Target, an SCO family protein from Propionibacteriaceae: MPDPYTMPNKTLTDTSGRPYNLATSPSKPVTLVFFGYTHCPDVCLTVLSDVTQALSRMNPASRDQIQMVFITTDPARDSPKVVGAYLARFDPTFIGLTGDLATIKSVAERVGVDIEGTKKLPSGGYEVGHSAQVIGFDKRHQGIVIWTPSTPVGDMTHDFELLVARQ

Starting 83-residue minibinder: MFEEKSAEELKKIAEELKKQAEEEKEKLKKEGKRLNFEQMAYYVNLKFLLSLAERDPELFRYMIARLLRRIEKSGLPGFKIKQ

The predicted pose of the binder on its target:
Amino acid sequence: MPDPYTMPNKTLTDTSGRPYNLATSPSKPVTLVFFGYTHCPDVCLTVLSDVTQALSRMNPASRDQIQMVFITTDPARDSPKVVGAYLARFDPTFIGLTGDLATIKSVAERVGVDIEGTKKLPSGGYEVGHSAQVIGFDKRHQGIVIWTPSTPVGDMTHDFELLVARQ
Amino acid sequence: MFEEKSAEELKKIAEELKKQAEEEKEKLKKEGKRLNFEQMAYYVNLKFLLSLAERDPELFRYMIARLLRRIEKSGLPGFKIKQ
Repeated sequence: MPDPYTMPNKTLTDTSGRPYNLATSPSKPVTLVFFGYTHCPDVCLTVLSDVTQALSRMNPASRDQIQMVFITTDPARDSPKVVGAYLARFDPTFIGLTGDLATIKSVAERVGVDIEGTKKLPSGGYEVGHSAQVIGFDKRHQGIVIWTPSTPVGDMTHDFELLVARQ
Repeated sequence: MFEEKSAEELKKIAEELKKQAEEEKEKLKKEGKRLNFEQMAYYVNLKFLLSLAERDPELFRYMIARLLRRIEKSGLPGFKIKQ
């Protein structure tokens, strides 16, 4: 079977305004990816808070093997500075990415996130709809598991530890 | 309980569910509709975990058993587990 959910060789812009290549820039063996936007009223806050809490419960050495990557679906409003300030309220180690909307949509489609099924925002971006899930990628950049807003924090912590241990 | 089944048994259940979900997705498409948020999350997660089954059967077994419990409790169309 093909591996349809591999992180693509695409470049976005991080919160310092520098290029970030999704295939080559991750320095840690486990990558968590969430597509959201800073004006998201409920679900993004829940997801980011739960991930922050799950990561904080981990053994520190294991936690250090994970990068959490937030990719905006509303880049017109979500500049590098806006995303940076937003993520710092949860965990300043979170990597925030913005950039060209067409590129962001291409990345989402490549990793199995269906932006087309969500509502378009007046700013030209998209609501979080089907993208309200966290995707776990292994060291080969293959998507292997997802977590939803209904996943208990304790289950996420256990799964994060297990993924790290098996890299 | 799913936790007591072998990786091969769980793989068969997951493959059947994935096929069922694909049929539901196609049915909805003909009606101009889409899988809802929860259905789509389950469908994508089934595909992800099935791709893991050969590489790491033990990790697959653990992750898929919990997913299948959640699917069973959901009662969602296109995600019915046969007893």

The site centers on the target's I144–V145–I146 strand, with Y5 nearby and a helix presenting D155, H158, D159, L162, L163 and R166. The binder approaches mainly with helices 2 and 3. Nothing here is measured in a lab: every structure and outcome is a computed prediction.

The first design is S51P/M63F. Binder S51 only grazes target D3 and G143, while M63, in helix 3, rests against target D159. The pair is predicted to boost binding and becomes the parent sequence, the one further swaps are made on and compared with. P51 remains peripheral, but F63 adds target V145 and L163. A ring bridging the hydrophobic strand and helix is a plausible explanation, though the swaps are not separated.

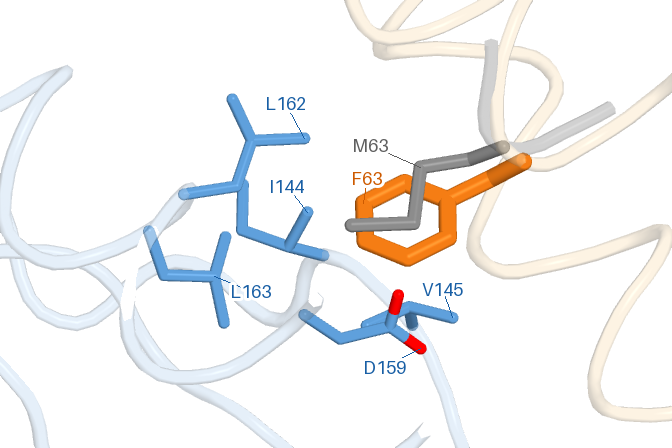
M63F, with the old side chain gray, the new one orange, and target I144, V145, D159, L162 and L163 blue. Each close-up shows one of several predicted models, with close polar atoms joined by dashes; the text goes by what most predictions agree on, which may be fewer bonds.

In F37L/F63M, the outgoing F37 lies against target H130 and S131, and F63 against V145, D159 and L163. The predicted effect is negative. L37 makes no lasting contact and M63 loses target L163, so either lost ring could be responsible.

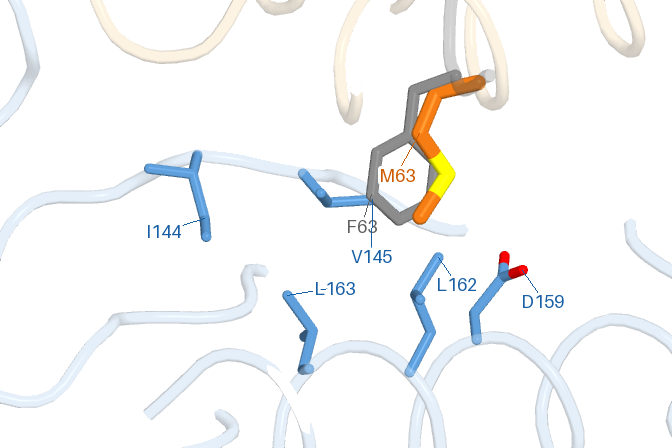
F63M beside target V145, D159, L162 and L163.

A41Y/K47E changes an alanine that skims target I146 and T148 and a lysine lying along target Y5. It is predicted to be tolerated, without gain, and the parent stays. Y41 makes fuller contact with the same residues, and E47 both touches and hydrogen-bonds to Y5. Apparently extra contact need not help, and position 47 can do without its positive charge.

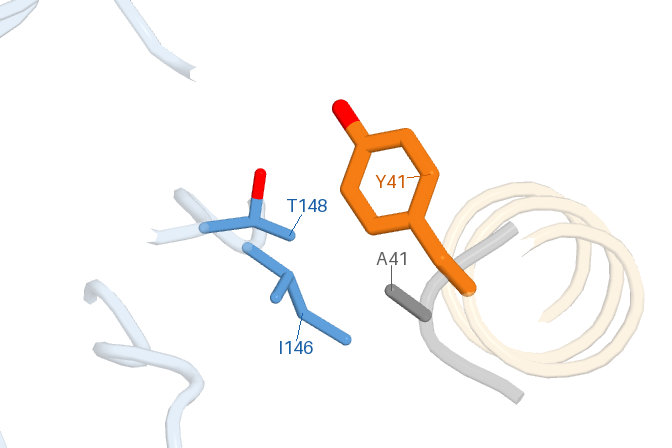
A41Y beside target I146 and T148.

D56E/L59E alters an aspartate salt-bridged to target R166 and a leucine resting on target L162 and R166. The calculation strongly disfavors it and cannot place the binder reliably. A carboxylate next to L162 may be costly to strip of water, although the longer acid at 56 could also contribute.

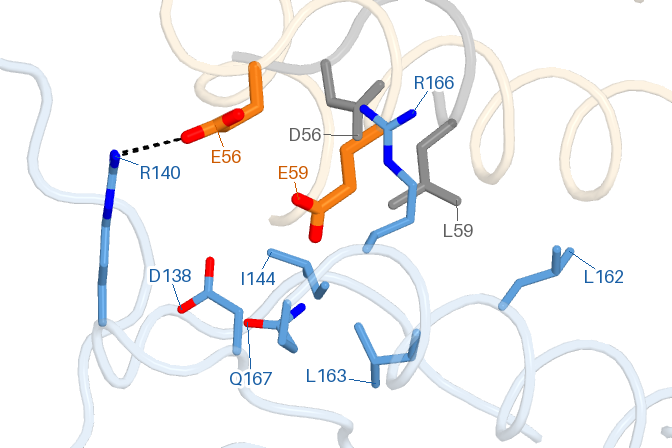
L59E and D56E near target R140, L162, L163 and R166.

F48V/L59V shrinks that same leucine along with F48, which covers target Y5, V111, I135 and G143 through I146. This is predicted to diminish binding. V48 retains only target Y5, G143 and I144, and V59 loses L162. Short, beta-branched valines probably reach too little of the surface, and they also suit helices less well.

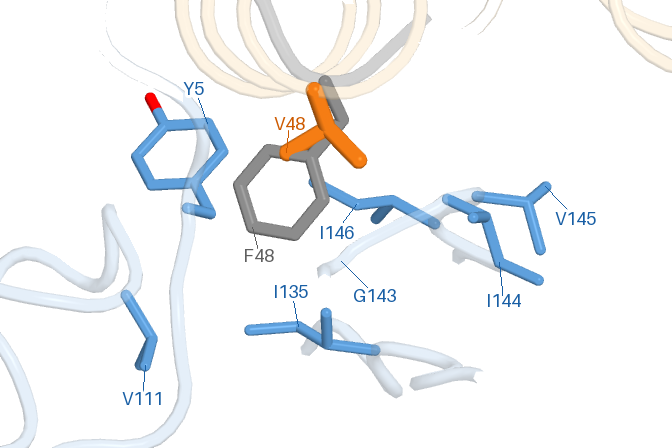
F48V among target Y5, V111, I135 and G143 through I146.

L59W/R66H enlarges the leucine at target L162 and R166 and replaces an arginine paired with target D155 and D159. It is predicted to be severely damaging, with no dependable bound structure. Tryptophan may be too bulky here, while histidine, shorter and mostly neutral, is unlikely to preserve the salt bridges.

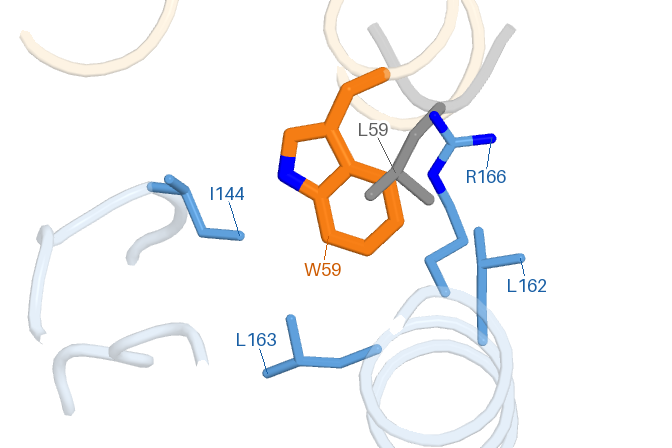
L59W near target I144, L162, L163 and R166.

V44S/N45V replaces two residues touching target I146, with N45 also hydrogen-bonding to its backbone. The predicted effect is neutral, so the parent is kept. S44 only brushes target Q133 and I146, and V45 keeps the I146 contact without the hydrogen bond. That bond seems dispensable in this parent.

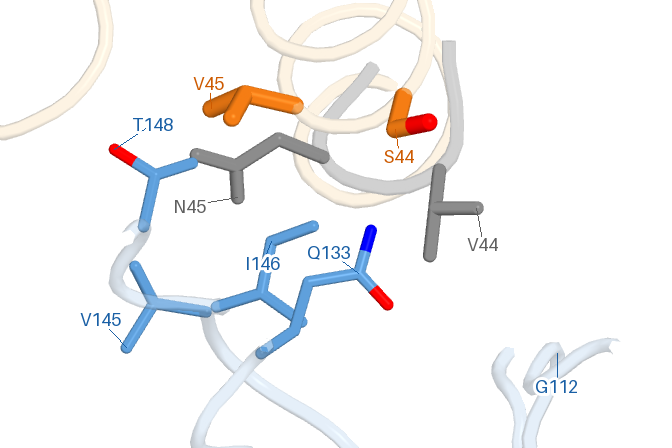
N45V and V44S near target Q133, V145, I146 and T148.

A41Y/L59R revisits the alanine near target I146 and T148 and the leucine on L162 and R166. The predicted effect is strongly negative, and the binder's placement is uncertain. Since Y41 is tolerated alongside E47, suspicion falls on R59, which would put a positive charge beside target R166.

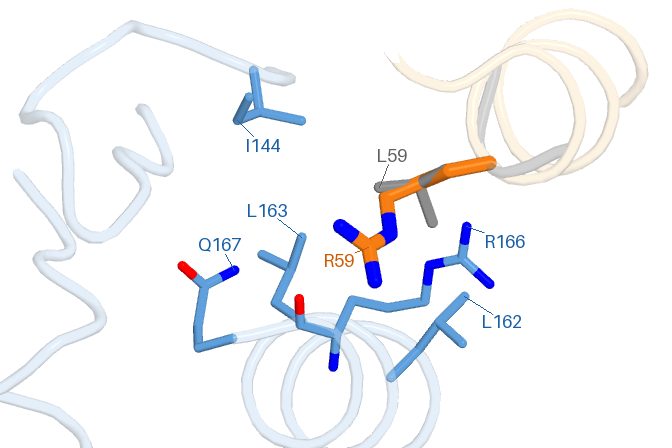
L59R, laid onto the parent's pose, near target L162, L163 and R166.

F37Y/F63A adds a hydroxyl to the ring at target H130 and S131 and removes the ring at V145, D159 and L163. Binding is predicted to diminish sharply, and no trustworthy complex emerges. Alanine would leave the hydrophobic patch uncovered, the likelier problem, though Y37 cannot be cleared.

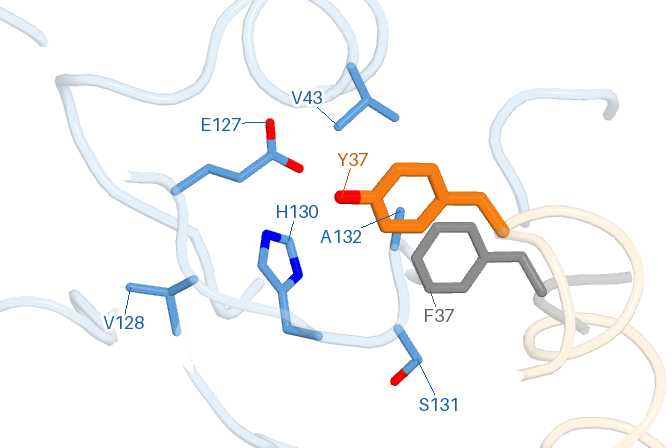
F37Y near target V128, H130, S131 and A132.

F48M/Y62F changes the ring spanning target Y5, V111, I135 and the central strand, plus a tyrosine that touches target L162 and hydrogen-bonds to H158 and D159. It is predicted to be highly advantageous and becomes the new parent sequence. M48 contacts just target Y5, G143 and I146, while F62 lies on L162 and R166. Binder N45 gains a hydrogen bond to the target's I144 backbone, and E38 one to target S150, although L59 loses L162. Flexible methionine and a ring freed of its hydroxyl may let the helices settle better, but neither swap can claim the gain alone.

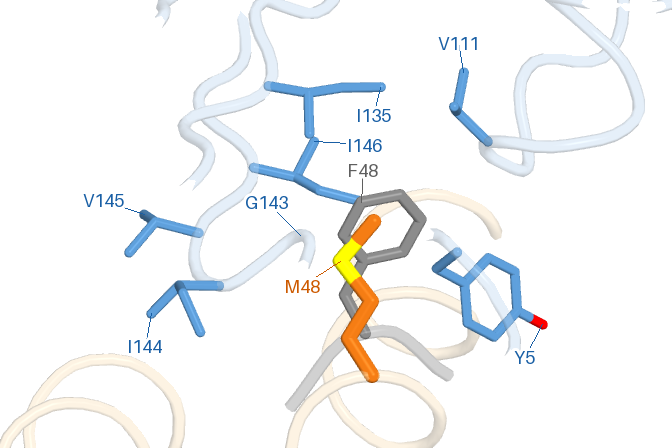
F48M among target Y5, V111, I135 and G143 through I146.

E58R/F63L changes a glutamate just within reach of target R166 and the phenylalanine now nestled among I144, V145, L162 and L163. The calculation disfavors this heavily. L63 keeps only target V145, and R58 sits close to R166. An underfilled patch and charge repulsion probably both contribute.

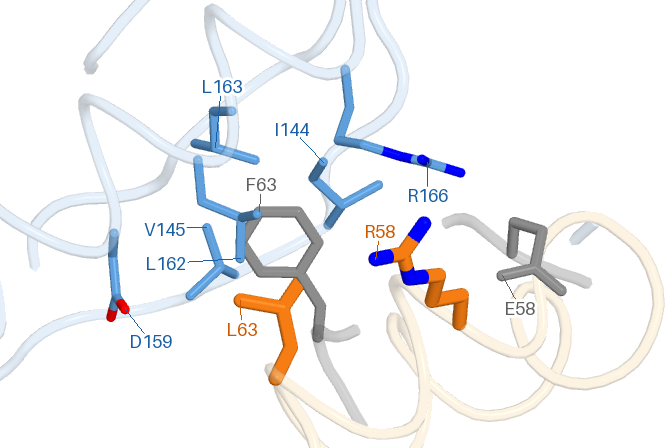
F63L and E58R near target I144, V145, L162, L163 and R166.

M48K/F63L makes the same swap in that patch and replaces the methionine on target Y5, G143 and I146. It is predicted to be very damaging, leaving no credible binding arrangement. Lysine resembles methionine in shape, but its charge would face a largely nonpolar surface, perhaps compounding the loss of F63.

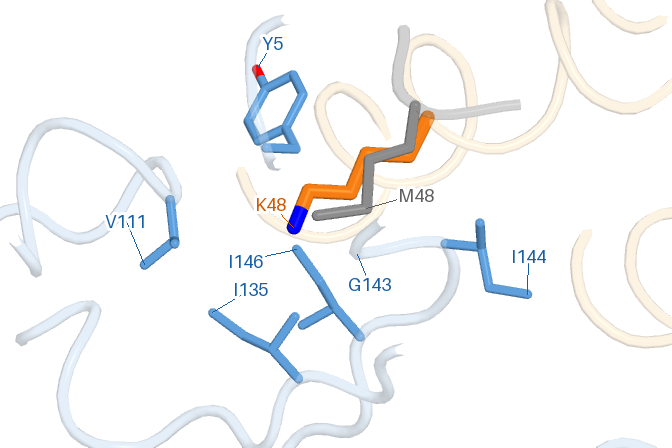
M48K near target Y5, I135, G143, I144 and I146.

F62L/F63R replaces neighboring rings, one on target L162 and R166, the other on I144, V145, L162 and L163. The predicted effect is again strongly negative, with the docking unresolved. Arginine is a poor chemical match for that hydrophobic cluster, and leucine at 62 may cover less of the target helix.

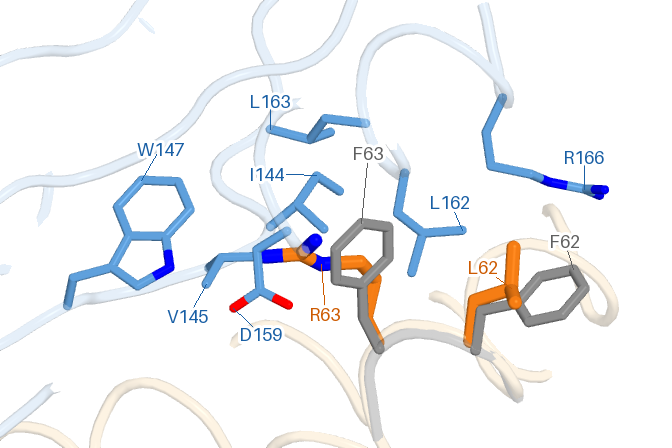
F63R and F62L, laid onto the parent's pose, near target V145, L162, L163 and R166.

L52I/E58H involves two fringe residues, L52 lightly touching target Q142 and I144, and E58 grazing R166. It is predicted to be tolerated, leaving the parent in place. I52 settles against target Q142 and H58 has no consistent partner, suggesting that little rides on these contacts.

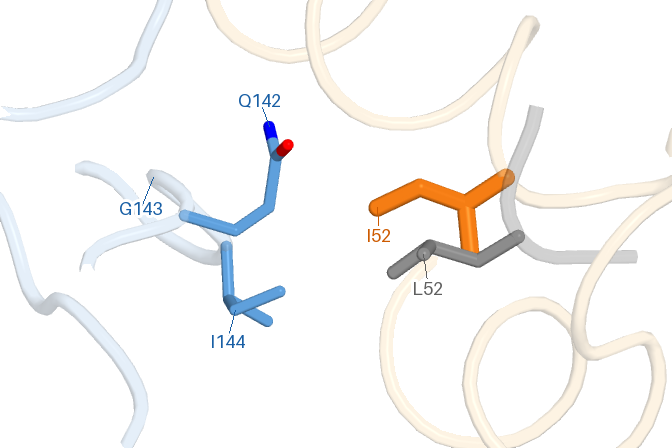
L52I beside target Q142, G143 and I144.

M48F/R66K changes the methionine on target Y5, G143 and I146 and an arginine that hydrogen-bonds to H158 and salt-bridges D159. Binding is predicted to diminish greatly. F48 actually spreads further, adding target V111, I135 and I144, while K66 keeps the salt bridge but loses H158. The ring may seat the binder less well, or arginine's guanidinium may matter beyond its charge. Broader contact alone is evidently not enough.

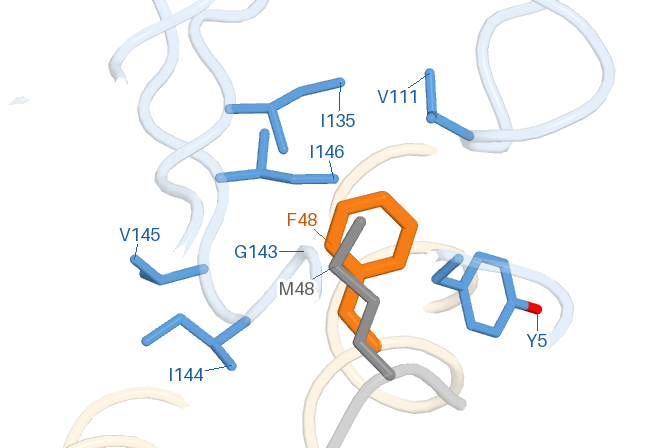
M48F among target Y5, V111, I135, I144 and I146.

N45D/M48Q replaces the asparagine hydrogen-bonded to the target's I144 and I146 backbone and the methionine on Y5, G143 and I146. It is predicted to be severely damaging, and the model finds no convincing fit. Aspartate cannot donate hydrogen bonds as an amide does, and glutamine brings polarity to a greasy spot. Given the earlier tolerance of V45, added charge or polarity may matter more than any lost bond.

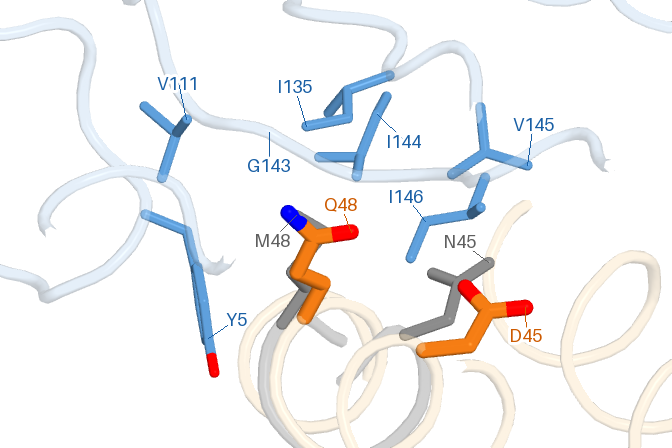
M48Q and N45D near target Y5 and G143 through I146.

K47W/R70W replaces a lysine that touches and hydrogen-bonds to target Y5 and an arginine salt-bridged to target D159. The calculation disfavors it. W47 stays against Y5 without the hydrogen bond, and W70 merely skirts target I146 and T151. The rings seem to give up polar interactions for little in return.

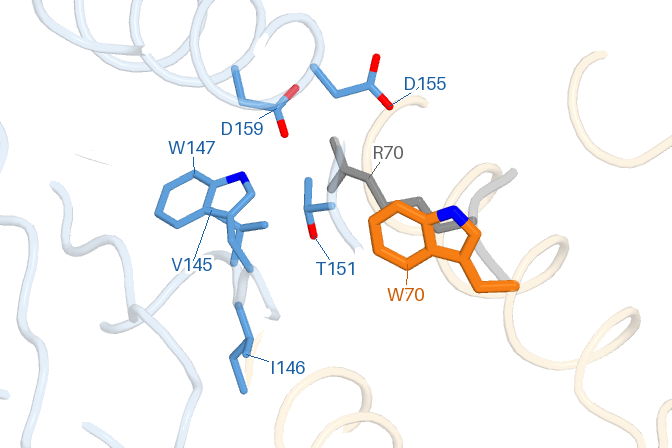
R70W near target I146, T151, D155 and D159.

R61K/F63L changes an arginine with no regular target partner and the ring among target I144, V145, L162 and L163. The predicted effect is negative. K61 likewise has no partner, while L63 touches only target V145 and D159. With the other swap conservative and away from the contacts, losing the ring is the likely cause.

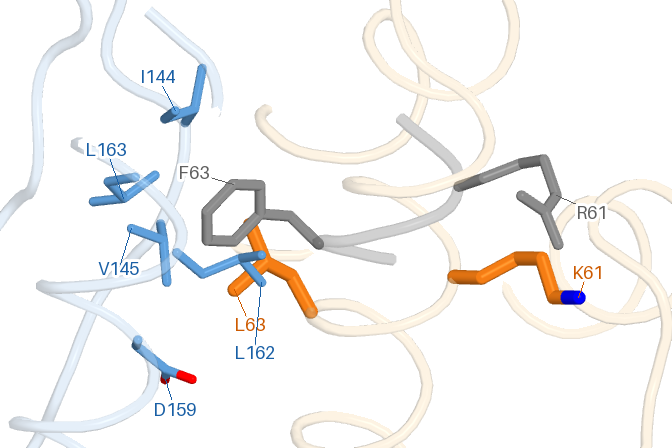
F63L near target I144, V145, D159, L162 and L163.

The best design overall carries F48M/S51P/Y62F/M63F. It is predicted to bind far better than the start, with a confidently modelled interface: MFEEKSAEELKKIAEELKKQAEEEKEKLKKEGKRLNFEQMAYYVNLKMLLPLAERDPELFRFFIARLLRRIEKSGLPGFKIKQ

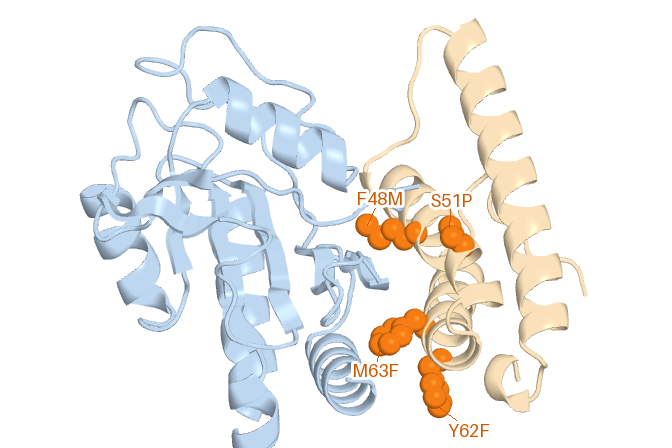
The final complex, with the target pale blue, the binder pale orange, and side chains that differ from the start as orange spheres.

For this target, the predictions favor a hydrophobic center with polar partners around it. The clearest preference is phenylalanine at binder position 63, filling the patch of target I144, V145, L162 and L163; every design replacing it fares worse. Methionine at 48, against target Y5, G143 and I146, and phenylalanine at 62, against L162 and R166, are favored as a pair. Leucine is the safest choice at 59, where designs with smaller, bulkier or charged replacements all lose ground.

Around that center, the predictions support keeping binder R66 and R70 facing target D159, and F37 near target A132. N45 makes backbone hydrogen bonds to the strand in the best model, though an earlier parent accepts valine there. Positions 41, 44, 47, 52 and 58 allow some variation. The things to avoid are charged or polar side chains at 48, 59 and 63, an acid at 45, and new positive charge beside target R166. Because every swap comes paired with another, each single-position preference remains an inference.